Client: What is the target, and how does the starting design sit on it?

Consultant: The target is a STAS domain-containing protein from Trebonia sp., possibly just one domain of it: MNTDPPSTGSDSLAFSVSREAGYAVLSVAGNIDTGTEQRFRDALASVLAHGAPRIVVDLSRVAFMSSAGVGVLMGVRRVLADAGGSLVLASPHGEVAQVLSITGVAEVIPVAASVADAVAALGS

The starting design is a helical minibinder of 88 residues: SIQEKLIRQIYELVDEAISLISQIKKLAEKLGEEAKKKAKKLQKKLFEIIVNNVEVSEEDVKGLREVKKEAEKLLKELKKALKELENQ

Backbone model:
């Protein structure tokens, strides 16, 4: 029932969820691209379906994110905003930070340097 | 479906725009403030399409094609300007 074993040469994406009172942290490892987009979407949909009103997405182990990943994040942002919740991104780096900057996503989804900072931002 | 096709087109166009704007920003760093302003203006156009998408539409695809065309033109201009500067 776990994640699919990676059988191709590099397109694995792994998740873990930490559920707390009032928020959840989704930690992501790997590449978010066209080949892994559905898995990323499903992971966030699962977190949303369990009713977490505030979500941190930990991007510290994400090496690459395409526009498909941006699309997923923007969709989740809208759902949470409509429900009075919030979304914060933690620890984007390298090309992921650049994608978030170039697309302007960082202007509408708060970005924090660490998960701890992101969680503190949810409390504000 | 029609929506799935539009979403795929949008992702492809946004990825192309990100790549072009990344190259533009690198060149603009070497050229100066006027080039940086042009890069920022183009980046803002991309942002407005992305942030204002409630539901995807043909208008979004059209807007992204225009951003891509403008980015391609600007990239060409900046490459020429940098080559001319380096030849001085």
């Amino acid at each position: 029932m776990n994640t699919d074993p990676p059988s191709t040469g590099s397109d694995s994406l792994a998740f873990s969820v930490s559920r707390e009172a009032g928020y959840a942290v989704l930690s992501v490892a790997g590449n978010i691209d066209t080949g892994t987009e559905q898995r990323f979407r499903d992971a966030l949909a699962s977190v949303l379906a369990h009713g977490a009103p505030r979500i941190v997405v930990d991007l510290s182990r994400v090496a690459f994110m395409s526009s498909a990943g941006v699309g997923v994040l923007m969709g989740v942002r809208r759902v949470l905003a409509d429900a009075g919740g919030s979304l914060v991104l933690a620890s984007p780096h390298g090309e992921v930070a650049q994608v978030l900057s170039i697309t302007g996503v960082a202007e509408v989804i708060p970005v924090a340097a660490s998960v701890a900072d992101a969680v503190a931002a949810l409390g504000s | 479906s029609i929506q799935e096709k539009l979403i795929r087109q949008i992702y492809e166009l946004v990825d192309e725009a990100i790549s072009l704007i990344s190259q533009i920003k690198k060149l603009a760093e070497k050229l100066g403030e006027e080039a940086k302003k042009k890069a920022k203006k183009l980046q803002k156009k991309l942002f407005e399409i992305i942030v204002n998408n409630v539901e995807v539409s043909e208008e979004d695809v059209k807007g992204l094609r225009e951003v891509k065309k403008e980015a391609e033109k600007l990239l060409k201009e900046l490459k020429k300007a940098l080559k001319e500067l380096e030849n001085q």

Its structures and all changes in binding are computed, with no measurement to confirm them. On the binder's first helix, Y11, V14 and D15 gather around target S67, with Y11 also reaching E37 and A68. Further along, I18 rests on target V99, I102 and T103, I21 on I102, and S22 hydrogen-bonds to Q98. From the second helix, Q43, F47, I50 and V51 cover target S101 to G104, V108 and M74. Each new design is compared with the parent, the best so far.

Client: Should Y11Q, D15E and V54T go into the affinity-maturation round?

Consultant: No; they are predicted to undermine binding badly. Q11 keeps the tyrosine's hydrogen bonds but stops packing against target E37 and S67. The longer E15 still bonds to the backbone of target S67 but loses the bond to its side chain. Position 54 only grazes target R78 either way, so the looser fit around S67 is the likelier cause.

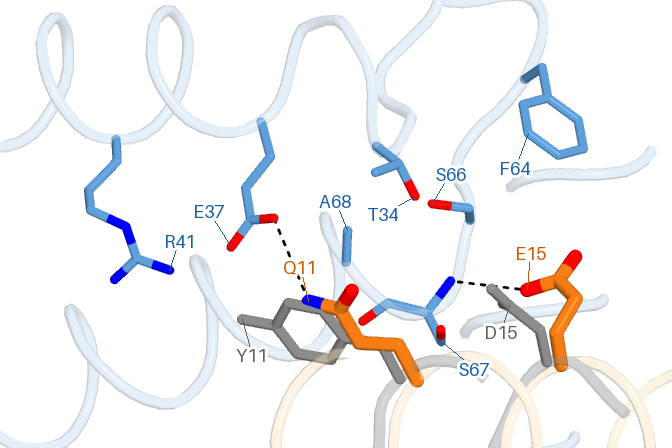
Y11Q and D15E near target E37, S66, S67 and A68, with old side chains gray, new ones orange and target residues blue. Throughout, dashed lines are the polar contacts of just the one model drawn; the text goes by what most predictions agree on, which may be fewer bonds.

Client: Do D15N, I21Y and F47H leave binding intact?

Consultant: No, they severely impair predicted binding, and no reliable pose emerges. The design removes the charge facing target S67, puts a bulky ring by I102, and offers a more polar one to T103 and V108. Any of these could be responsible.

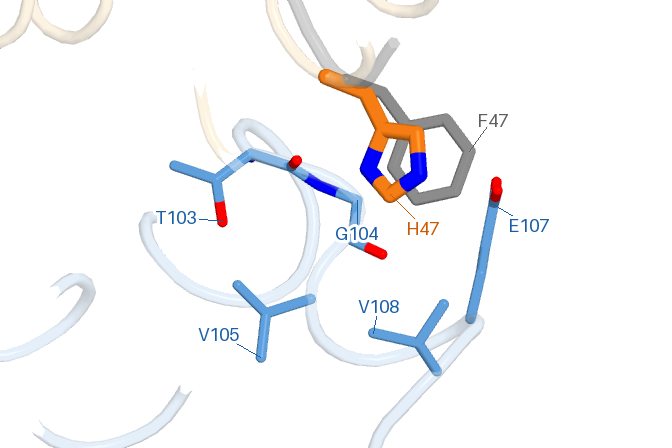
F47H beside target T103, G104 and V108.

Client: Do Y11G, I21V and I50M confer improved recognition of the target?

Consultant: No, predicted recognition worsens sharply, and the binder's placement is uncertain. Glycine removes the ring lying on target S67 and A68 and may destabilize the helix. The other substitutions reshape contacts with target I102 and T103, so the blame cannot be assigned.

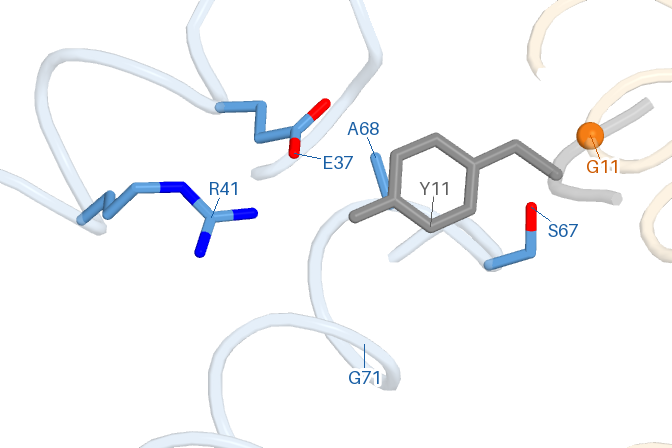
Y11G near target E37, S67 and A68.

Client: What happens to binding when the binder carries S22A, V51E and E66K?

Consultant: Predicted binding stays about level. A22 cannot hydrogen-bond to target Q98, and binder Q43 no longer packs against I102. E51 gives up target V108, keeps M74 and gains a backbone hydrogen bond to R78, which may compensate. Binder position 66, on the third helix, makes no lasting contact. The parent stays.

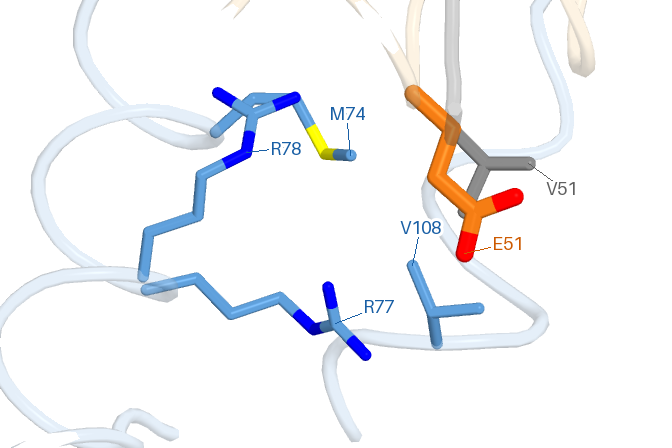
V51E among target M74, R78 and V108.

Client: What's the verdict on Q43M and I50V?

Consultant: Favourable: predicted binding improves, and this becomes the parent. M43 gives up glutamine's hydrogen bonds to the backbone of target S101 and I102 but still rests on I102, whose hydrocarbon side chain may suit methionine better. V50 only brushes target V70 and T103, where isoleucine packs against T103. Binder K25 also settles on I102, while S22 loses its bond to Q98. Neither substitution can take the credit alone.

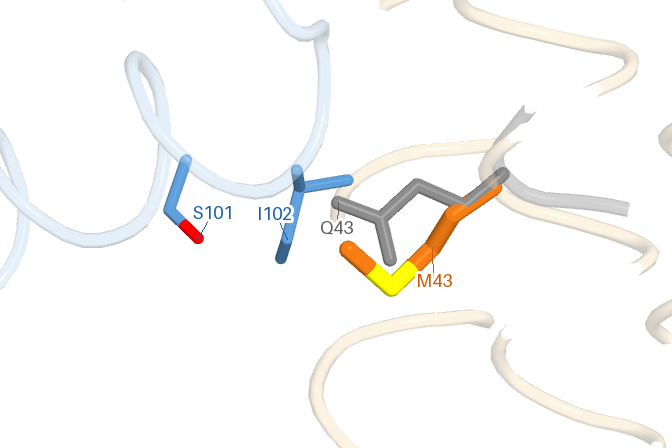
Q43M beside target S101 and I102.

Client: Should Y11V and V50Y go forward?

Consultant: No; they seem to undermine binding greatly, and the prediction finds no convincing pose. Valine is much shorter than the tyrosine covering target S67 and A68, while a ring at binder position 50 may crowd V70 and T103.

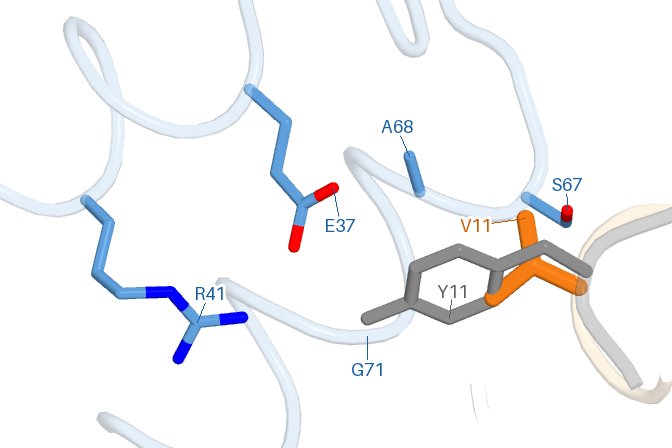
Y11V laid onto the parent's pose, near target E37, S67 and A68.

Client: Do D15S and K25Q leave binding intact?

Consultant: No, predicted binding is badly impaired, with no dependable pose. Serine may be too short to reproduce aspartate's hydrogen bonds to target S67. Glutamine also replaces the lysine lying against target I102, so the effects are entangled.

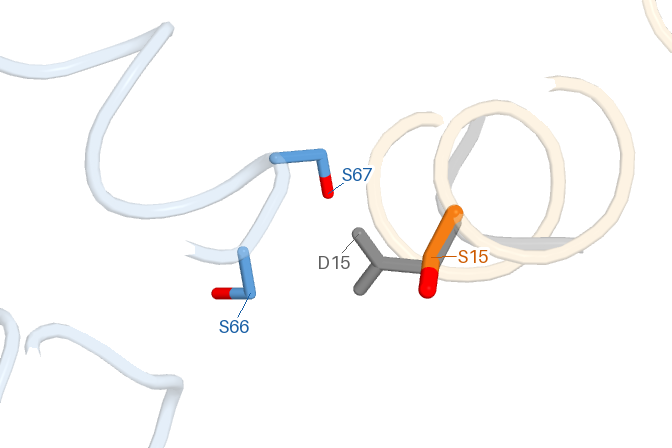
D15S laid onto the parent's pose, by target S66 and S67.

Client: Do E12R, L27I and E55D confer improved recognition?

Consultant: Yes, predicted recognition improves, and all three carry forward in the new parent. D55 forms a salt bridge with target R78, where glutamate has no steady contact. Binder V54 now packs against target M74, while K25 eases away from I102. The shorter acid may be better placed to meet the arginine. R12 and I27 make no lasting target contact, though they could help indirectly.

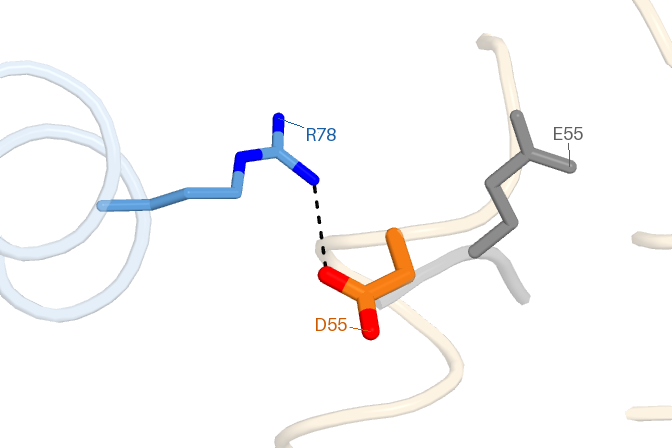
E55D with target R78.

Client: What happens to binding with I18L and K25E?

Consultant: It probably deteriorates greatly, as no trustworthy pose is predicted. Binder I18 nestles among target V99, I102 and T103, and leucine, though equally hydrophobic, branches differently and may fit poorly. K25 only skims target S101 and I102, but reversing its charge could also matter.

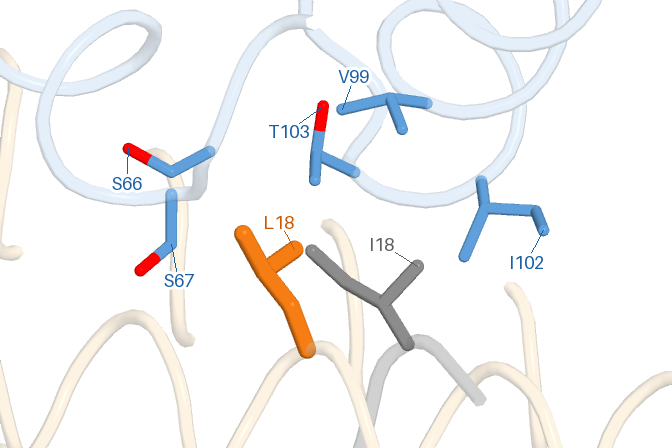
I18L laid onto the parent's pose, among target V99, I102 and T103.

Client: What's the verdict on F47G and L78F?

Consultant: Neutral. Predicted binding is about unchanged, so the parent stays. Losing the ring removes its packing on target T103, G104 and V108, leaving a faint touch on T103. Binder V51 picks up target M74 and G104, and K25 regains I102, while L46 loses T103 and V54 loses M74. That rearrangement may offset the missing ring. Binder position 78 has no steady target contact either way.

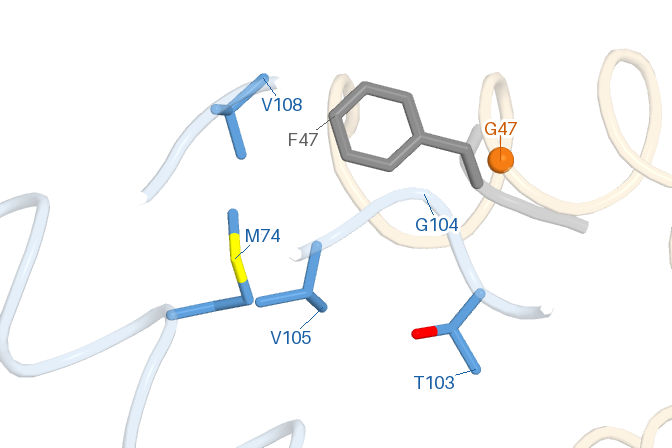
F47G near target T103, G104 and V108.

Client: Should V14Q, D15L and F47S go into the maturation round?

Consultant: No; they are predicted to undermine binding severely, leaving the pose unresolved. Leucine cannot supply aspartate's hydrogen bonds to target S67, and glutamine replaces the compact valine next to it. Since the design with glycine at binder position 47 holds level, these two look more suspect than the loss of the ring.

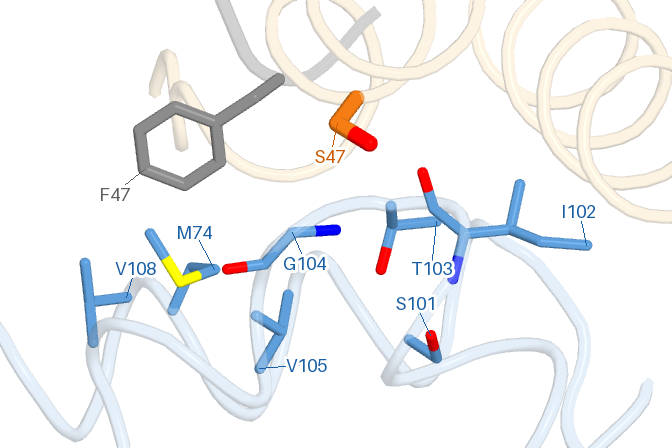
F47S laid onto the parent's pose, near target T103, G104 and V108.

Client: Do Y11T and S22L leave binding intact?

Consultant: No, they impair predicted binding. T11 keeps the backbone hydrogen bond to target S67 but loses the ring's packing on S67 and A68. In this parent S22 again bonds to target Q98, and leucine trades that for contact with I102. An earlier design loses that bond and still holds level, which points tentatively to the tyrosine.

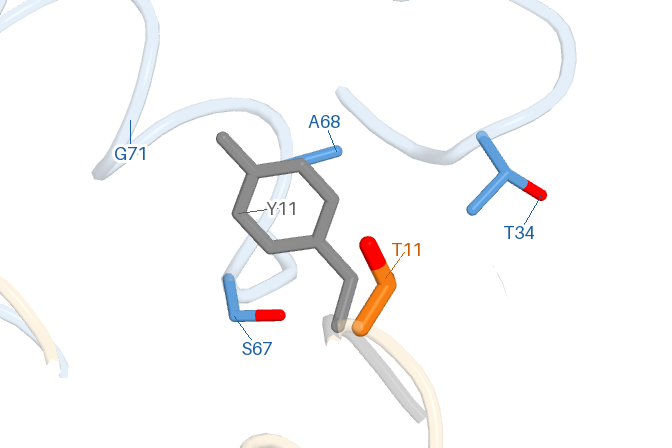
Y11T beside target S67 and A68.

Client: Do Y11I, K25L and D55P confer improved recognition?

Consultant: No, predicted recognition worsens greatly, without a credible pose. Proline cannot form the salt bridge to target R78 and may distort the second helix. Isoleucine lacks tyrosine's flat face for target S67 and A68, and L25 removes a charge at the edge of the site.

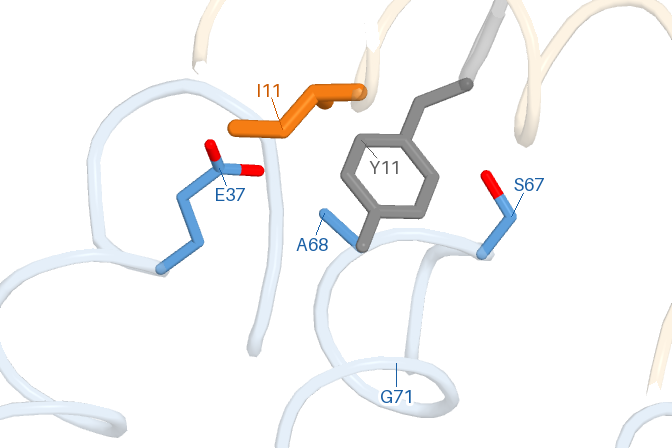
Y11I laid onto the parent's pose, near target E37, S67 and A68.

Client: What happens to binding with V14T, I21Y and L46T?

Consultant: It is predicted to deteriorate sharply, and no pose is secure. The threonines put hydroxyls where binder V14 meets target S67 and where L46 meets I102 and T103. Tyrosine may be too bulky beside I102, though neither design containing I21Y isolates it.

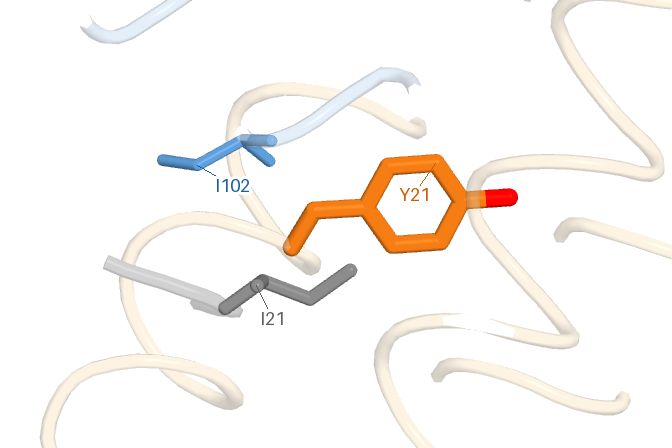
I21Y laid onto the parent's pose, beside target I102.

Client: What's the verdict on V14A and L46I?

Consultant: Unfavourable, with much weaker predicted binding and no clear placement. Both look mild, but alanine offers less surface to target S67, and isoleucine shifts the branch that meets I102 and T103. This suggests that shape matters at one or both positions.

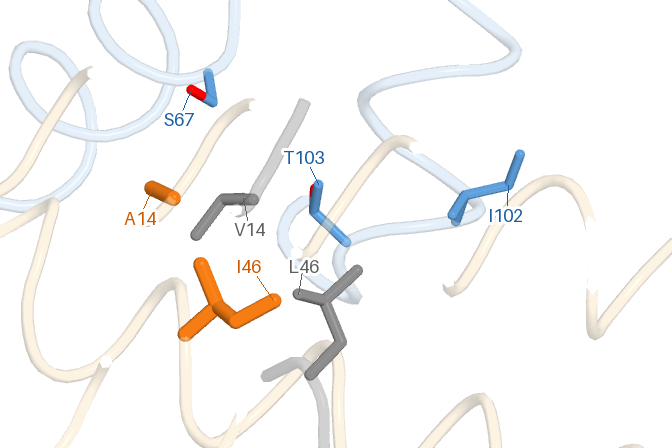
L46I and V14A laid onto the parent's pose, near target S67, I102 and T103.

Client: Should Y11K, I18V and L46E go forward?

Consultant: No; they seem to undermine binding heavily, with no settled pose in the prediction. Flexible lysine replaces the ring on target S67 and A68, and valine offers less to V99, I102 and T103. Glutamate brings a charge against that same largely nonpolar patch, where burying it would probably be costly.

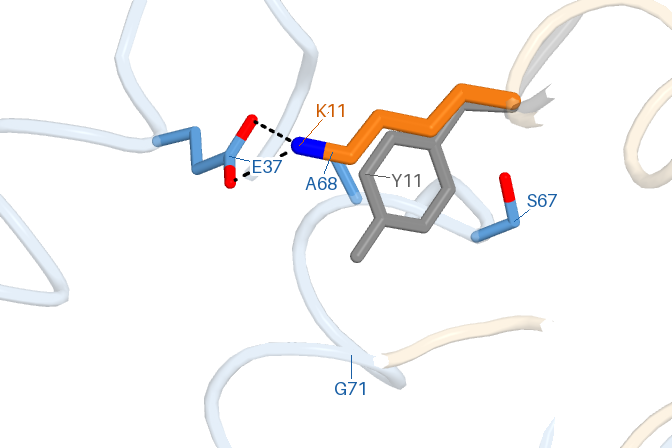
Y11K near target E37, S67 and A68.

Client: Which design is best overall?

Consultant: The one combining Q43M and I50V with E12R, L27I and E55D. It is predicted to bind far better than the start, with a confidently modelled interface: SIQEKLIRQIYRLVDEAISLISQIKKIAEKLGEEAKKKAKKLMKKLFEIVVNNVDVSEEDVKGLREVKKEAEKLLKELKKALKELENQ

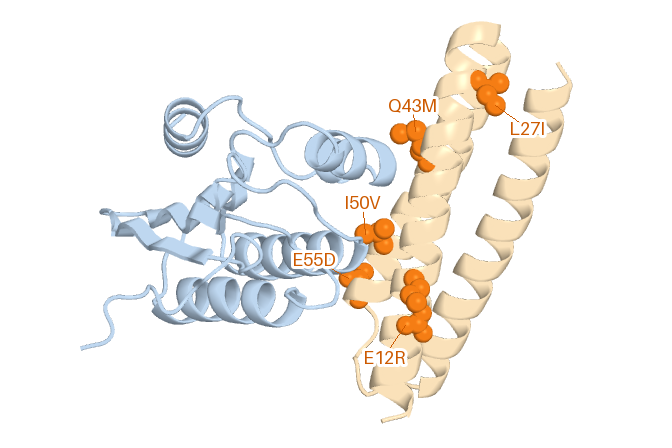
The whole final complex, with the target pale blue, the binder pale orange and side chains that differ from the start as orange spheres.

Client: What does this target want from a binder?

Consultant: Around target S67 and A68, the predictions favor a tyrosine ring at binder position 11, a compact valine at 14 and a hydrogen-bonding aspartate at 15. Against target V99, I102 and T103, they favor closely fitted nonpolar side chains: I18, I21, M43 and L46. Further along the second helix, they favor V54 on target M74 and a short acid at 55 to pair with R78. Binder S22, F47 and V51 appear more negotiable.

Most substitutions come in groups, so these preferences are inferences. Still, the predictions argue against replacing Y11 or D15, putting bulky rings at 21 or 50, adding polarity at 14 or 46, or placing proline at 55. Even swaps between similar hydrophobic residues at 14, 18 and 46 look risky.